The target is a TetR family transcriptional regulator from Clostridium: MNKNDKRYIQTEELILKVFYDLVYEKGFDRVTVKDITKDAGISRGAFYIHYEDKYDLLSHCENTALNELKLISYDMNKLENAPSEEDFKYFFTKIICYYRDNYKLAKSLLDENRNSELQEWIKNNLGNNIFNFYCKITGKDKLPISREYLSSYLYYAHLGIISEWFNCGMKEPPEKIAEIITKLSFNGVFNL

The starting binder was a 125-residue nanobody (VHH): QVQLQESGGGLVQAGGSLRLSCAASGRTNLLQMLGWFRKAPGKEREFVAAIDTVRSNTYYADSVKGRFAFSRDNAKNTVYLQMNSLKPEDTAVYYCVASDLLPYDSALPDEYDYWGQGTQVTVSS

In silico complex, binder last:
Amino acid sequence: MNKNDKRYIQTEELILKVFYDLVYEKGFDRVTVKDITKDAGISRGAFYIHYEDKYDLLSHCENTALNELKLISYDMNKLENAPSEEDFKYFFTKIICYYRDNYKLAKSLLDENRNSELQEWIKNNLGNNIFNFYCKITGKDKLPISREYLSSYLYYAHLGIISEWFNCGMKEPPEKIAEIITKLSFNGVFNL
Amino acid sequence: QVQLQESGGGLVQAGGSLRLSCAASGRTNLLQMLGWFRKAPGKEREFVAAIDTVRSNTYYADSVKGRFAFSRDNAKNTVYLQMNSLKPEDTAVYYCVASDLLPYDSALPDEYDYWGQGTQVTVSS
């Protein structure tokens, strides 16, 4: 099947929409290919043209998210100077916009009880970004604290803010959430 | 887990050319950097070249700039190192390397999570 065919693309978009709804409604573990094909109004044969199984479909969704987050992270890391507070806010706004635009899947994939490769990558990438910025600012090649503690601190602190935002219905715009994350990261709670 | 397989090493006369290949397999979707290091007898591992997977920017050691060219075949998860105008000083075991994270400094070997087994390049005078 030609992947540039309008029918192929339209079927893929339908599968993804139905998958996001089902994952949001009942969780990935309870979703079946039969659920997807029924709700999408397609044959099982049509599904298998696109994906081998539901795990392949999930992997596709995770890779799409990974690629978007990689681009944002890369562009921030390649700034000529160390990122300012406004640079952090700008790039985190792009990340939060991505989570808002994909909230049905993001809420499920970022569930702290799920031990996924995407979650582990996000955690390690946050720590790596701060390490790279630290080296750029200080000229040193080692952190004064464990990378593992830094990575965990950053990941769970950011996840806590994003999860609260989701749970409260995403009332604030992404720029505001990014501002909160940035202020806490640069100033700590006692200097807000 | 990522596995890296090098090929294309061998014996060549000074001034000659070789093309190294490295095929990556396994969980390659996480990779942000692919590259080459080399180790000559009695020397530390030396950075040769790297390419990032995000925007395909290339990085070269000063000793190989203008002589070596890095390229990537995204469809095959394969990178190539075209080595021209080879010198006896280029004699080394060449290692394909990869990292899940964007290195602070692409020239630091500790920044790379995955290492191939190496391929010998010998440049005779």
């Amino acid at each position: 099947m030609n992947k540039n065919d309008k029918r192929y693309i339209q079927t893929e978009e339908l599968i993804l929409k139905v998958f996001y709804d089902l994952v949001y409604e009942k969780g990935f573990d309870r979703v079946t290919v039969k659920d997807i094909t029924k709700d999408a109004g397609i044959s099982r044969g049509a599904f298998y043209i696109h994906y081998e199984d539901k795990y392949d479909l999930l992997s596709h969704c995770e890779n799409t998210a990974l690629n978007e987050l990689k681009l944002i992270s890369y562009d921030m890391n390649k700034l000529e100077n160390a990122p300012s507070e406004e640079d952090f806010k700008y790039f985190f706004t792009k990340i939060i916009c991505y989570y808002r635009d994909n909230y049905k899947l993001a809420k499920s994939l970022l569930d702290e009880n799920r031990n996924s490769e995407l979650q582990e990558w996000i955690k390690n990438n946050l720590g790596n970004n701060i390490f790279n910025f630290y080296c750029k600012i200080t000229g040193k090649d080692k952190l004064p604290i464990s990378r593992e503690y830094l990575s965990s601190y950053l990941y769970y602190a950011h996840l806590g803010i994003i999860s609260e935002w989701f749970n409260c219905g995403m009332k604030e715009p992404p720029e505001k959430i990014a501002e909160i994350i940035t202020k806490l990261s640069f100033n700590g709670v006692f200097n807000l | 887990q990522v596995q890296l397989q090098e090929s294309g090493g061998g014996l060549v006369q000074a001034g000659g050319s070789l093309r190294l290949s490295c095929a990556a397999s396994g969980r390659t979707n996480l990779l942000q950097m692919l590259g080459w290091f080399r180790k000559a007898p009695g020397k530390e591992r030396e950075f040769v070249a790297a390419i990032d997977t995000v925007r395909s920017n290339t990085y070269y050691a000063d000793s190989v700039k203008g002589r070596f060219a890095f390229s990537r075949d995204n469809a095959k998860n394969t990178v190539y190192l075209q080595m021209n105008s080879l010198k006896p000083e280029d004699t080394a075991v060449y290692y394909c390397v990869a990292s899940d994270l964007l290195p602070y400094d692409s020239a630091l070997p500790d920044e790379y999570d995955y290492w191939g087994q190496g391929t010998q390049v010998t440049v005779s005078s």

The site lay across target helices in two main stretches, Asn63 to Lys78 and Glu117 to Cys135. The nanobody's CDR1 sat against target Leu66, Lys70, Glu117 and Trp121, CDR2 gathered around target Tyr74, and CDR3 covered a patch rich in asparagines. Numbering is sequential along each chain, with no antibody scheme applied. All structures and binding outcomes here were computed, and none was measured.

Trial 1 made the change L30F in CDR1, where leucine rested against target Leu66 and Trp121. Computed binding went up, and this became the current lead. Phenylalanine kept both contacts and reached target Glu117 and Leu118, while binder Asp100 gained a backbone hydrogen bond with Trp121. The larger ring probably filled this mostly hydrophobic patch more completely.

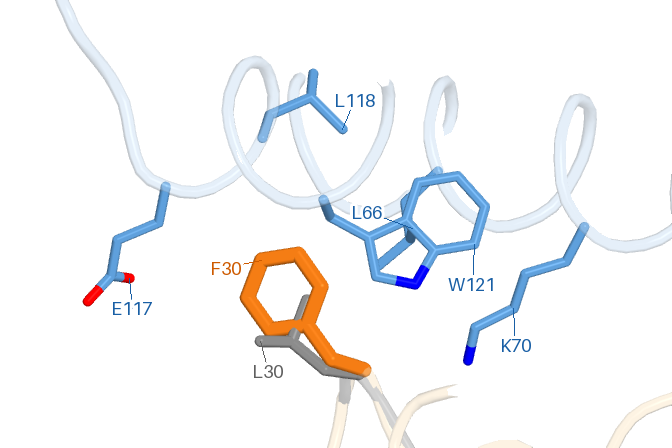
L30F is shown with the old side chain in gray, the new one in orange, and target residues including Leu66, Leu118 and Trp121 in blue. The close-ups each come from a single predicted structure, whose polar contacts are dashed; the text goes by what most predictions agree on, which may be fewer bonds.

Trial 2 tested L101Y in CDR3, where leucine lay along target Asn124, Asn125 and Asn128. The modelled interaction stayed about as strong, so leucine remained. Tyrosine touched the same asparagines plus target Trp121, and binder Gln32 picked up a hydrogen bond to Asn125. The added contacts brought no clear predicted benefit, perhaps because accommodating the ring had a cost of its own.

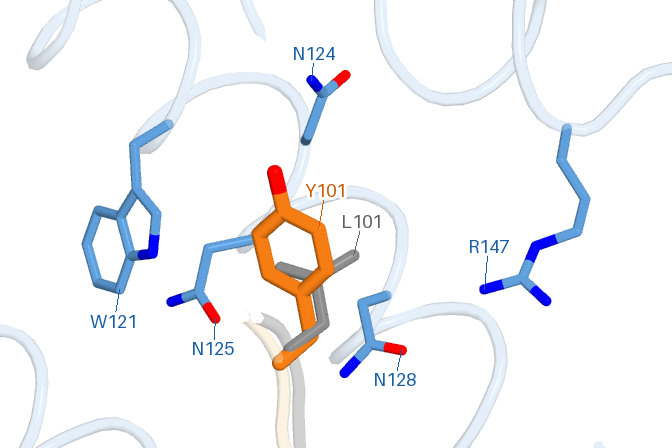
L101Y is shown with target Trp121, Asn124, Asn125 and Asn128.

In trial 3, L101H replaced the same leucine on the asparagine patch. Computed binding went down, and the change was dropped. Histidine touched only target Asn128. Its polar ring apparently followed this surface less well than leucine or tyrosine did, even though the surface was itself polar.

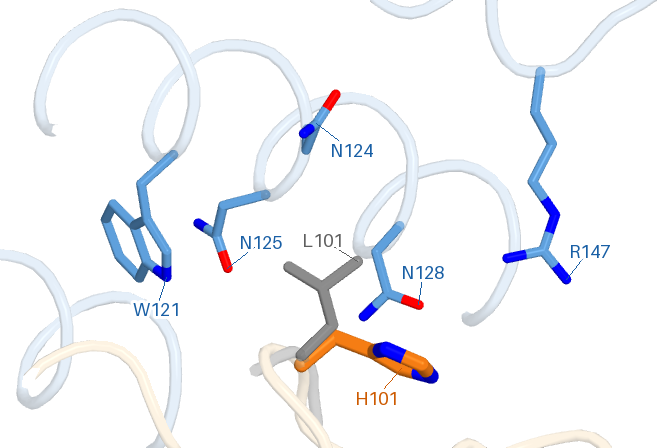
L101H appears beside target Trp121, Asn124, Asn125 and Asn128.

Trial 4 moved to CDR2 with V54Y, at a valine nestled against target Lys70, Leu71 and Tyr74. The modelled interaction got far weaker than that of the current lead. The variant could not be placed reliably on the target, so its contacts were unknown. A plausible explanation is that tyrosine was too bulky for a spot so close to the helix.

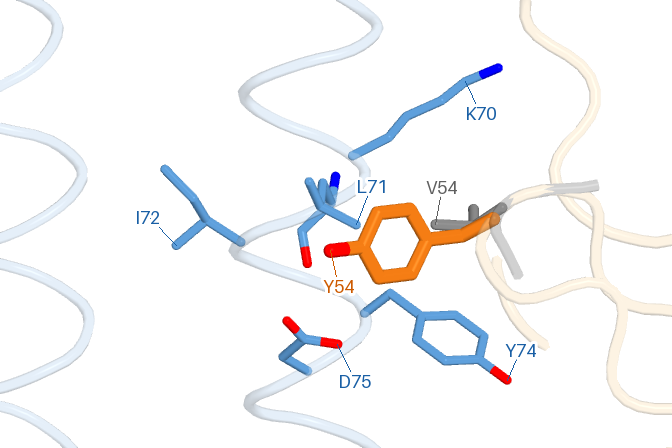
V54Y is overlaid on the earlier design's pose, with target Lys70, Leu71, Tyr74 and Asp75.

Trial 5 introduced L31K in CDR1, where leucine's contact was a backbone hydrogen bond with target Lys70. Computed binding fell sharply, and leucine stayed. No dependable binding arrangement emerged. A positive charge near Lys70 may have been repelled, or the leucine side chain may have been needed to hold the loop in shape.

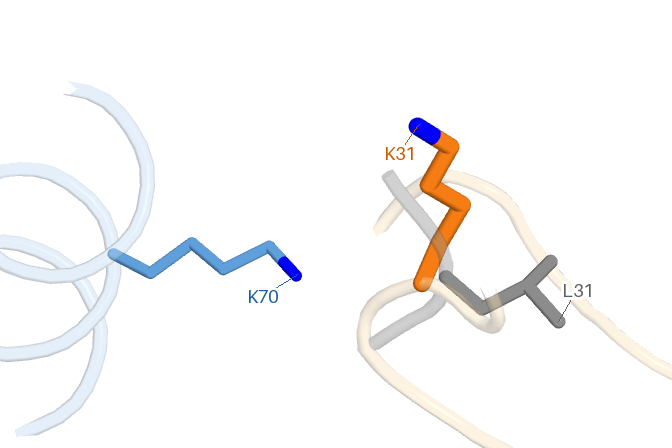
L31K is superimposed on the earlier design's pose beside target Lys70.

Trial 6 tried Q32M at the next residue, a glutamine that leaned on target Lys70. The modelled interaction got stronger, and Q32M joined L30F in the current lead. Methionine kept the Lys70 contact and added target Trp121, although binder Leu102 lost its backbone hydrogen bond with target Asn132. A flexible, nonpolar side chain likely suited the space between the tryptophan ring and the lysine's hydrocarbon stem.

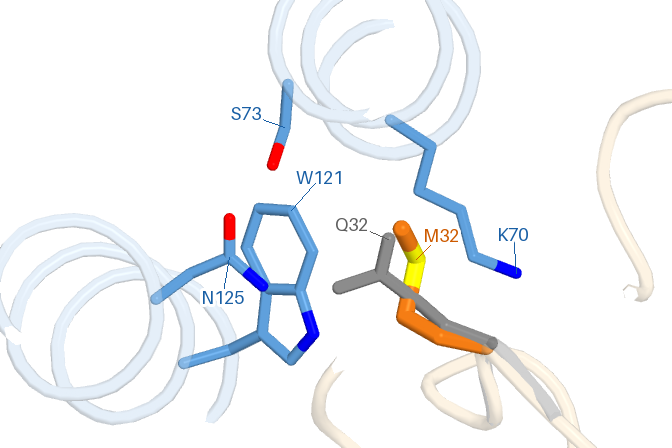
Q32M is shown among target Lys70, Ser73, Trp121 and Asn125.

Trial 7 made L101D at the leucine spanning target Asn124, Asn125 and Asn128. Computed binding went down steeply, so the current lead stood. Aspartate touched only Asn128, and the return of the hydrogen bond between binder Leu102 and target Asn132 did not compensate. Histidine had lost the same contacts, so the extra damage may have come from partly burying a charge.

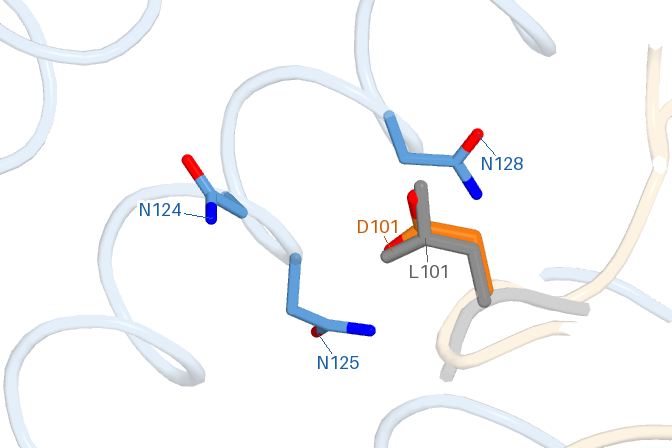
L101D is drawn with target Asn124, Asn125 and Asn128.

In trial 8, D52L replaced a CDR2 aspartate that both touched target Tyr74 and hydrogen-bonded to it. The result was a weaker modelled interaction, and aspartate was retained. Leucine still touched Tyr74 but could not form the hydrogen bond. Binder Arg55 gained a contact with target Leu71, while binder Asn29, Val54 and Tyr59 lost their respective links to target Leu66, Tyr74 and Lys78. The aspartate's bond may have helped position the whole loop.

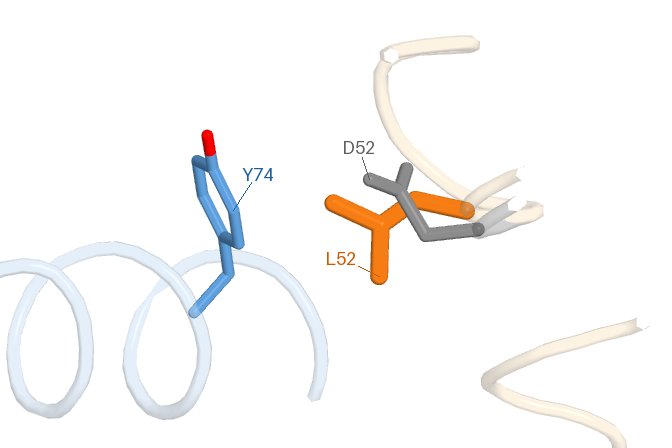
D52L is shown next to target Tyr74.

Trial 9 tested N29Q in CDR1. The asparagine hydrogen-bonded to target Asn63, touched Leu66 and made a backbone hydrogen bond with Lys70. Computed binding held roughly steady, and the change was not adopted. Glutamine kept the Leu66 and Lys70 contacts but lost the bond to Asn63, which suggested that this bond contributed little.

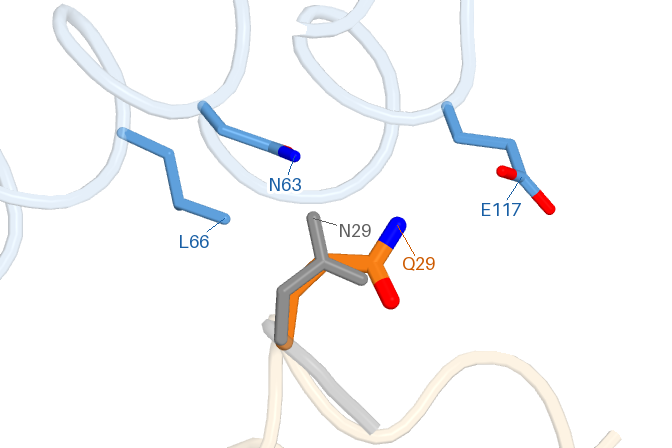
N29Q appears with target Asn63, Leu66 and Glu117.

Trial 10, Y104F, removed the hydroxyl from a CDR3 tyrosine lying against target Asn132 and Cys135. The modelled interaction was essentially unchanged, so tyrosine stayed. Phenylalanine held both contacts and also touched target Lys136. The ring presumably did the useful work in either residue.

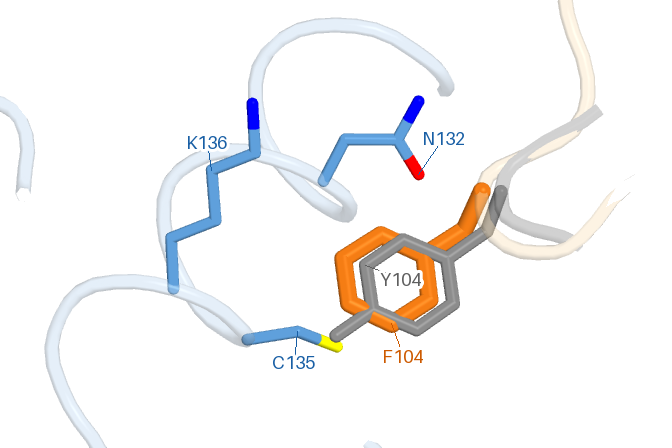
Y104F is shown alongside target Asn132, Cys135 and Lys136.

Trial 11 made D52I at the aspartate that touched and hydrogen-bonded to target Tyr74. Computed binding went down, and the change was discarded. Isoleucine met Tyr74 without the hydrogen bond, and binder Arg55 again reached target Leu71. The other contacts lost with leucine survived this time, making the missing bond to Tyr74 the likeliest common cause.

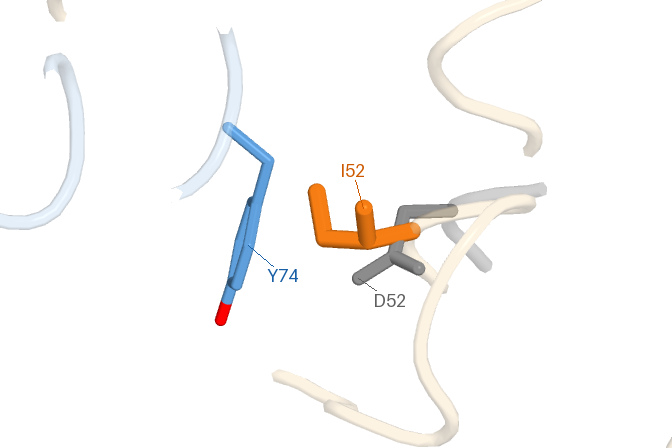
D52I is drawn beside target Tyr74.

In trial 12, Y59V replaced a CDR2 tyrosine that hydrogen-bonded to target Lys78. There was little difference in computed binding, and the current lead was kept. Valine made no consistent contact with the target. The bond to Lys78 therefore seemed dispensable, as is often the case with a flexible surface lysine.

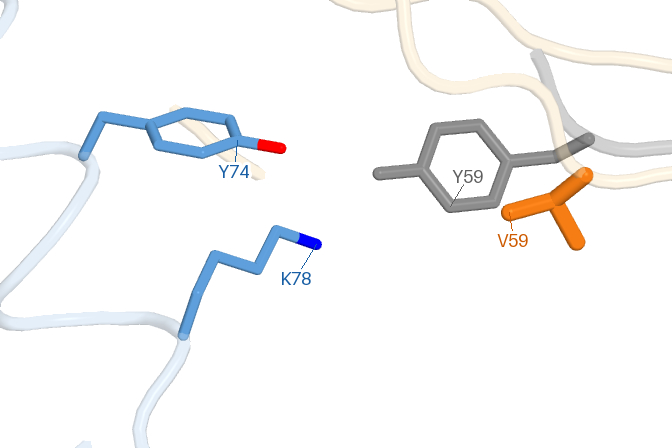
Y59V is shown with target Tyr74 and Lys78.

Trial 13 introduced E111Q in CDR3, at a glutamate with no lasting target contact. The modelled interaction strengthened, and the change was carried forward with L30F and Q32M. Glutamine only grazed target Phe131, while binder Leu102 recovered its backbone hydrogen bond with target Asn132. So light a touch hardly explained the gain. Removing the charge may have let CDR3 settle more favorably.

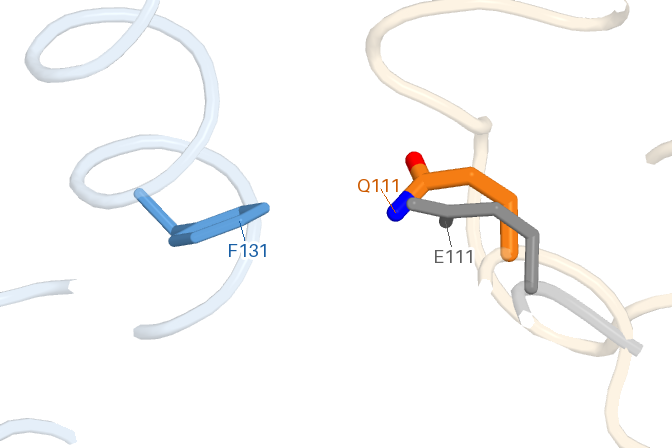
E111Q appears with target Phe131.

Trial 14 tested F30V, at the phenylalanine contacting target Leu66, Glu117, Leu118 and Trp121. Computed binding dropped, so phenylalanine remained. Valine reached only Trp121. Together with the original leucine, this suggested that the patch rewarded a hydrophobic side chain large enough to span it.

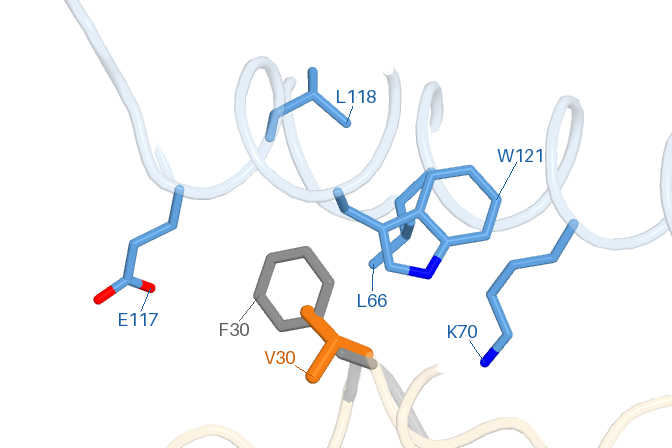
F30V is shown among target Leu66, Glu117, Leu118 and Trp121.

Trial 15 made V54I at the valine set against target Lys70, Leu71 and Tyr74. The modelled interaction came out about the same, and valine was kept. Isoleucine touched the same residues. There was apparently room for an extra carbon on a branched side chain, though probably not for a tyrosine ring.

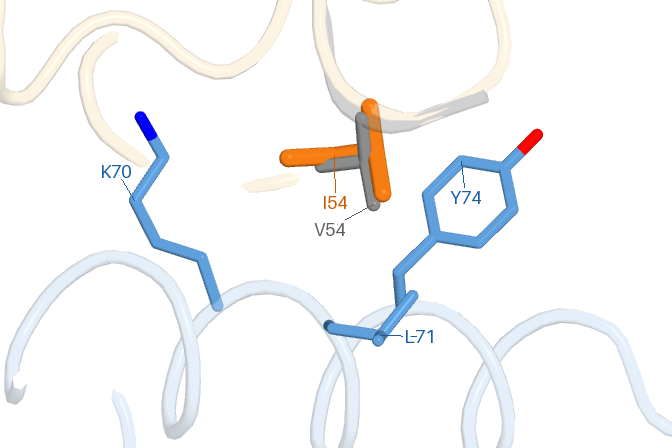
V54I is drawn with target Lys70, Leu71 and Tyr74.

The best design overall carried L30F, Q32M and E111Q. Its computed binding was far stronger than that of the starting nanobody, and its interface was predicted with confidence.

Its sequence was: QVQLQESGGGLVQAGGSLRLSCAASGRTNFLMMLGWFRKAPGKEREFVAAIDTVRSNTYYADSVKGRFAFSRDNAKNTVYLQMNSLKPEDTAVYYCVASDLLPYDSALPDQYDYWGQGTQVTVSS

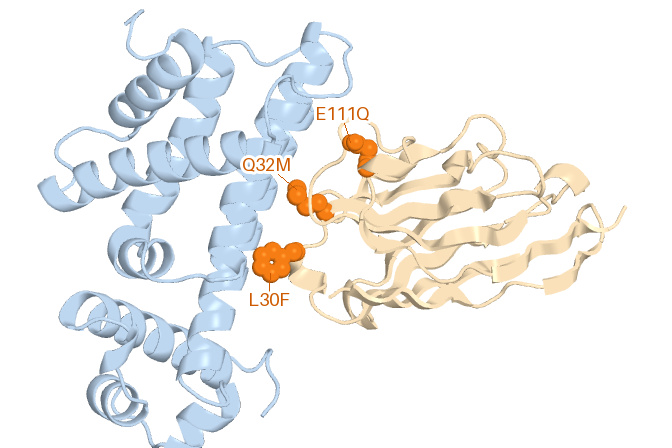
The whole final complex is shown with the target in pale blue, the binder in pale orange, and side chains that differ from the start as orange spheres.

For this target, the predictions favor nonpolar packing around its Trp121, supplied by a large hydrophobic residue such as phenylalanine at binder position 30 and methionine at 32. Around target Tyr74, they favor a hydrogen-bonding aspartate at binder position 52 and a compact branched residue, valine or isoleucine, at 54. In CDR3, they favor leucine or tyrosine at 101 to cover the target's asparagines, and neutral glutamine over glutamate at 111. Either tyrosine or phenylalanine serves at binder position 104, and the side-chain hydrogen bonds from 29 and 59 appear optional.

The binder changes predicted to hurt are shrinking position 30 to valine, replacing Leu31 with lysine, trading Asp52 for an aliphatic residue, putting a bulky tyrosine at 54, and placing histidine or especially aspartate at 101.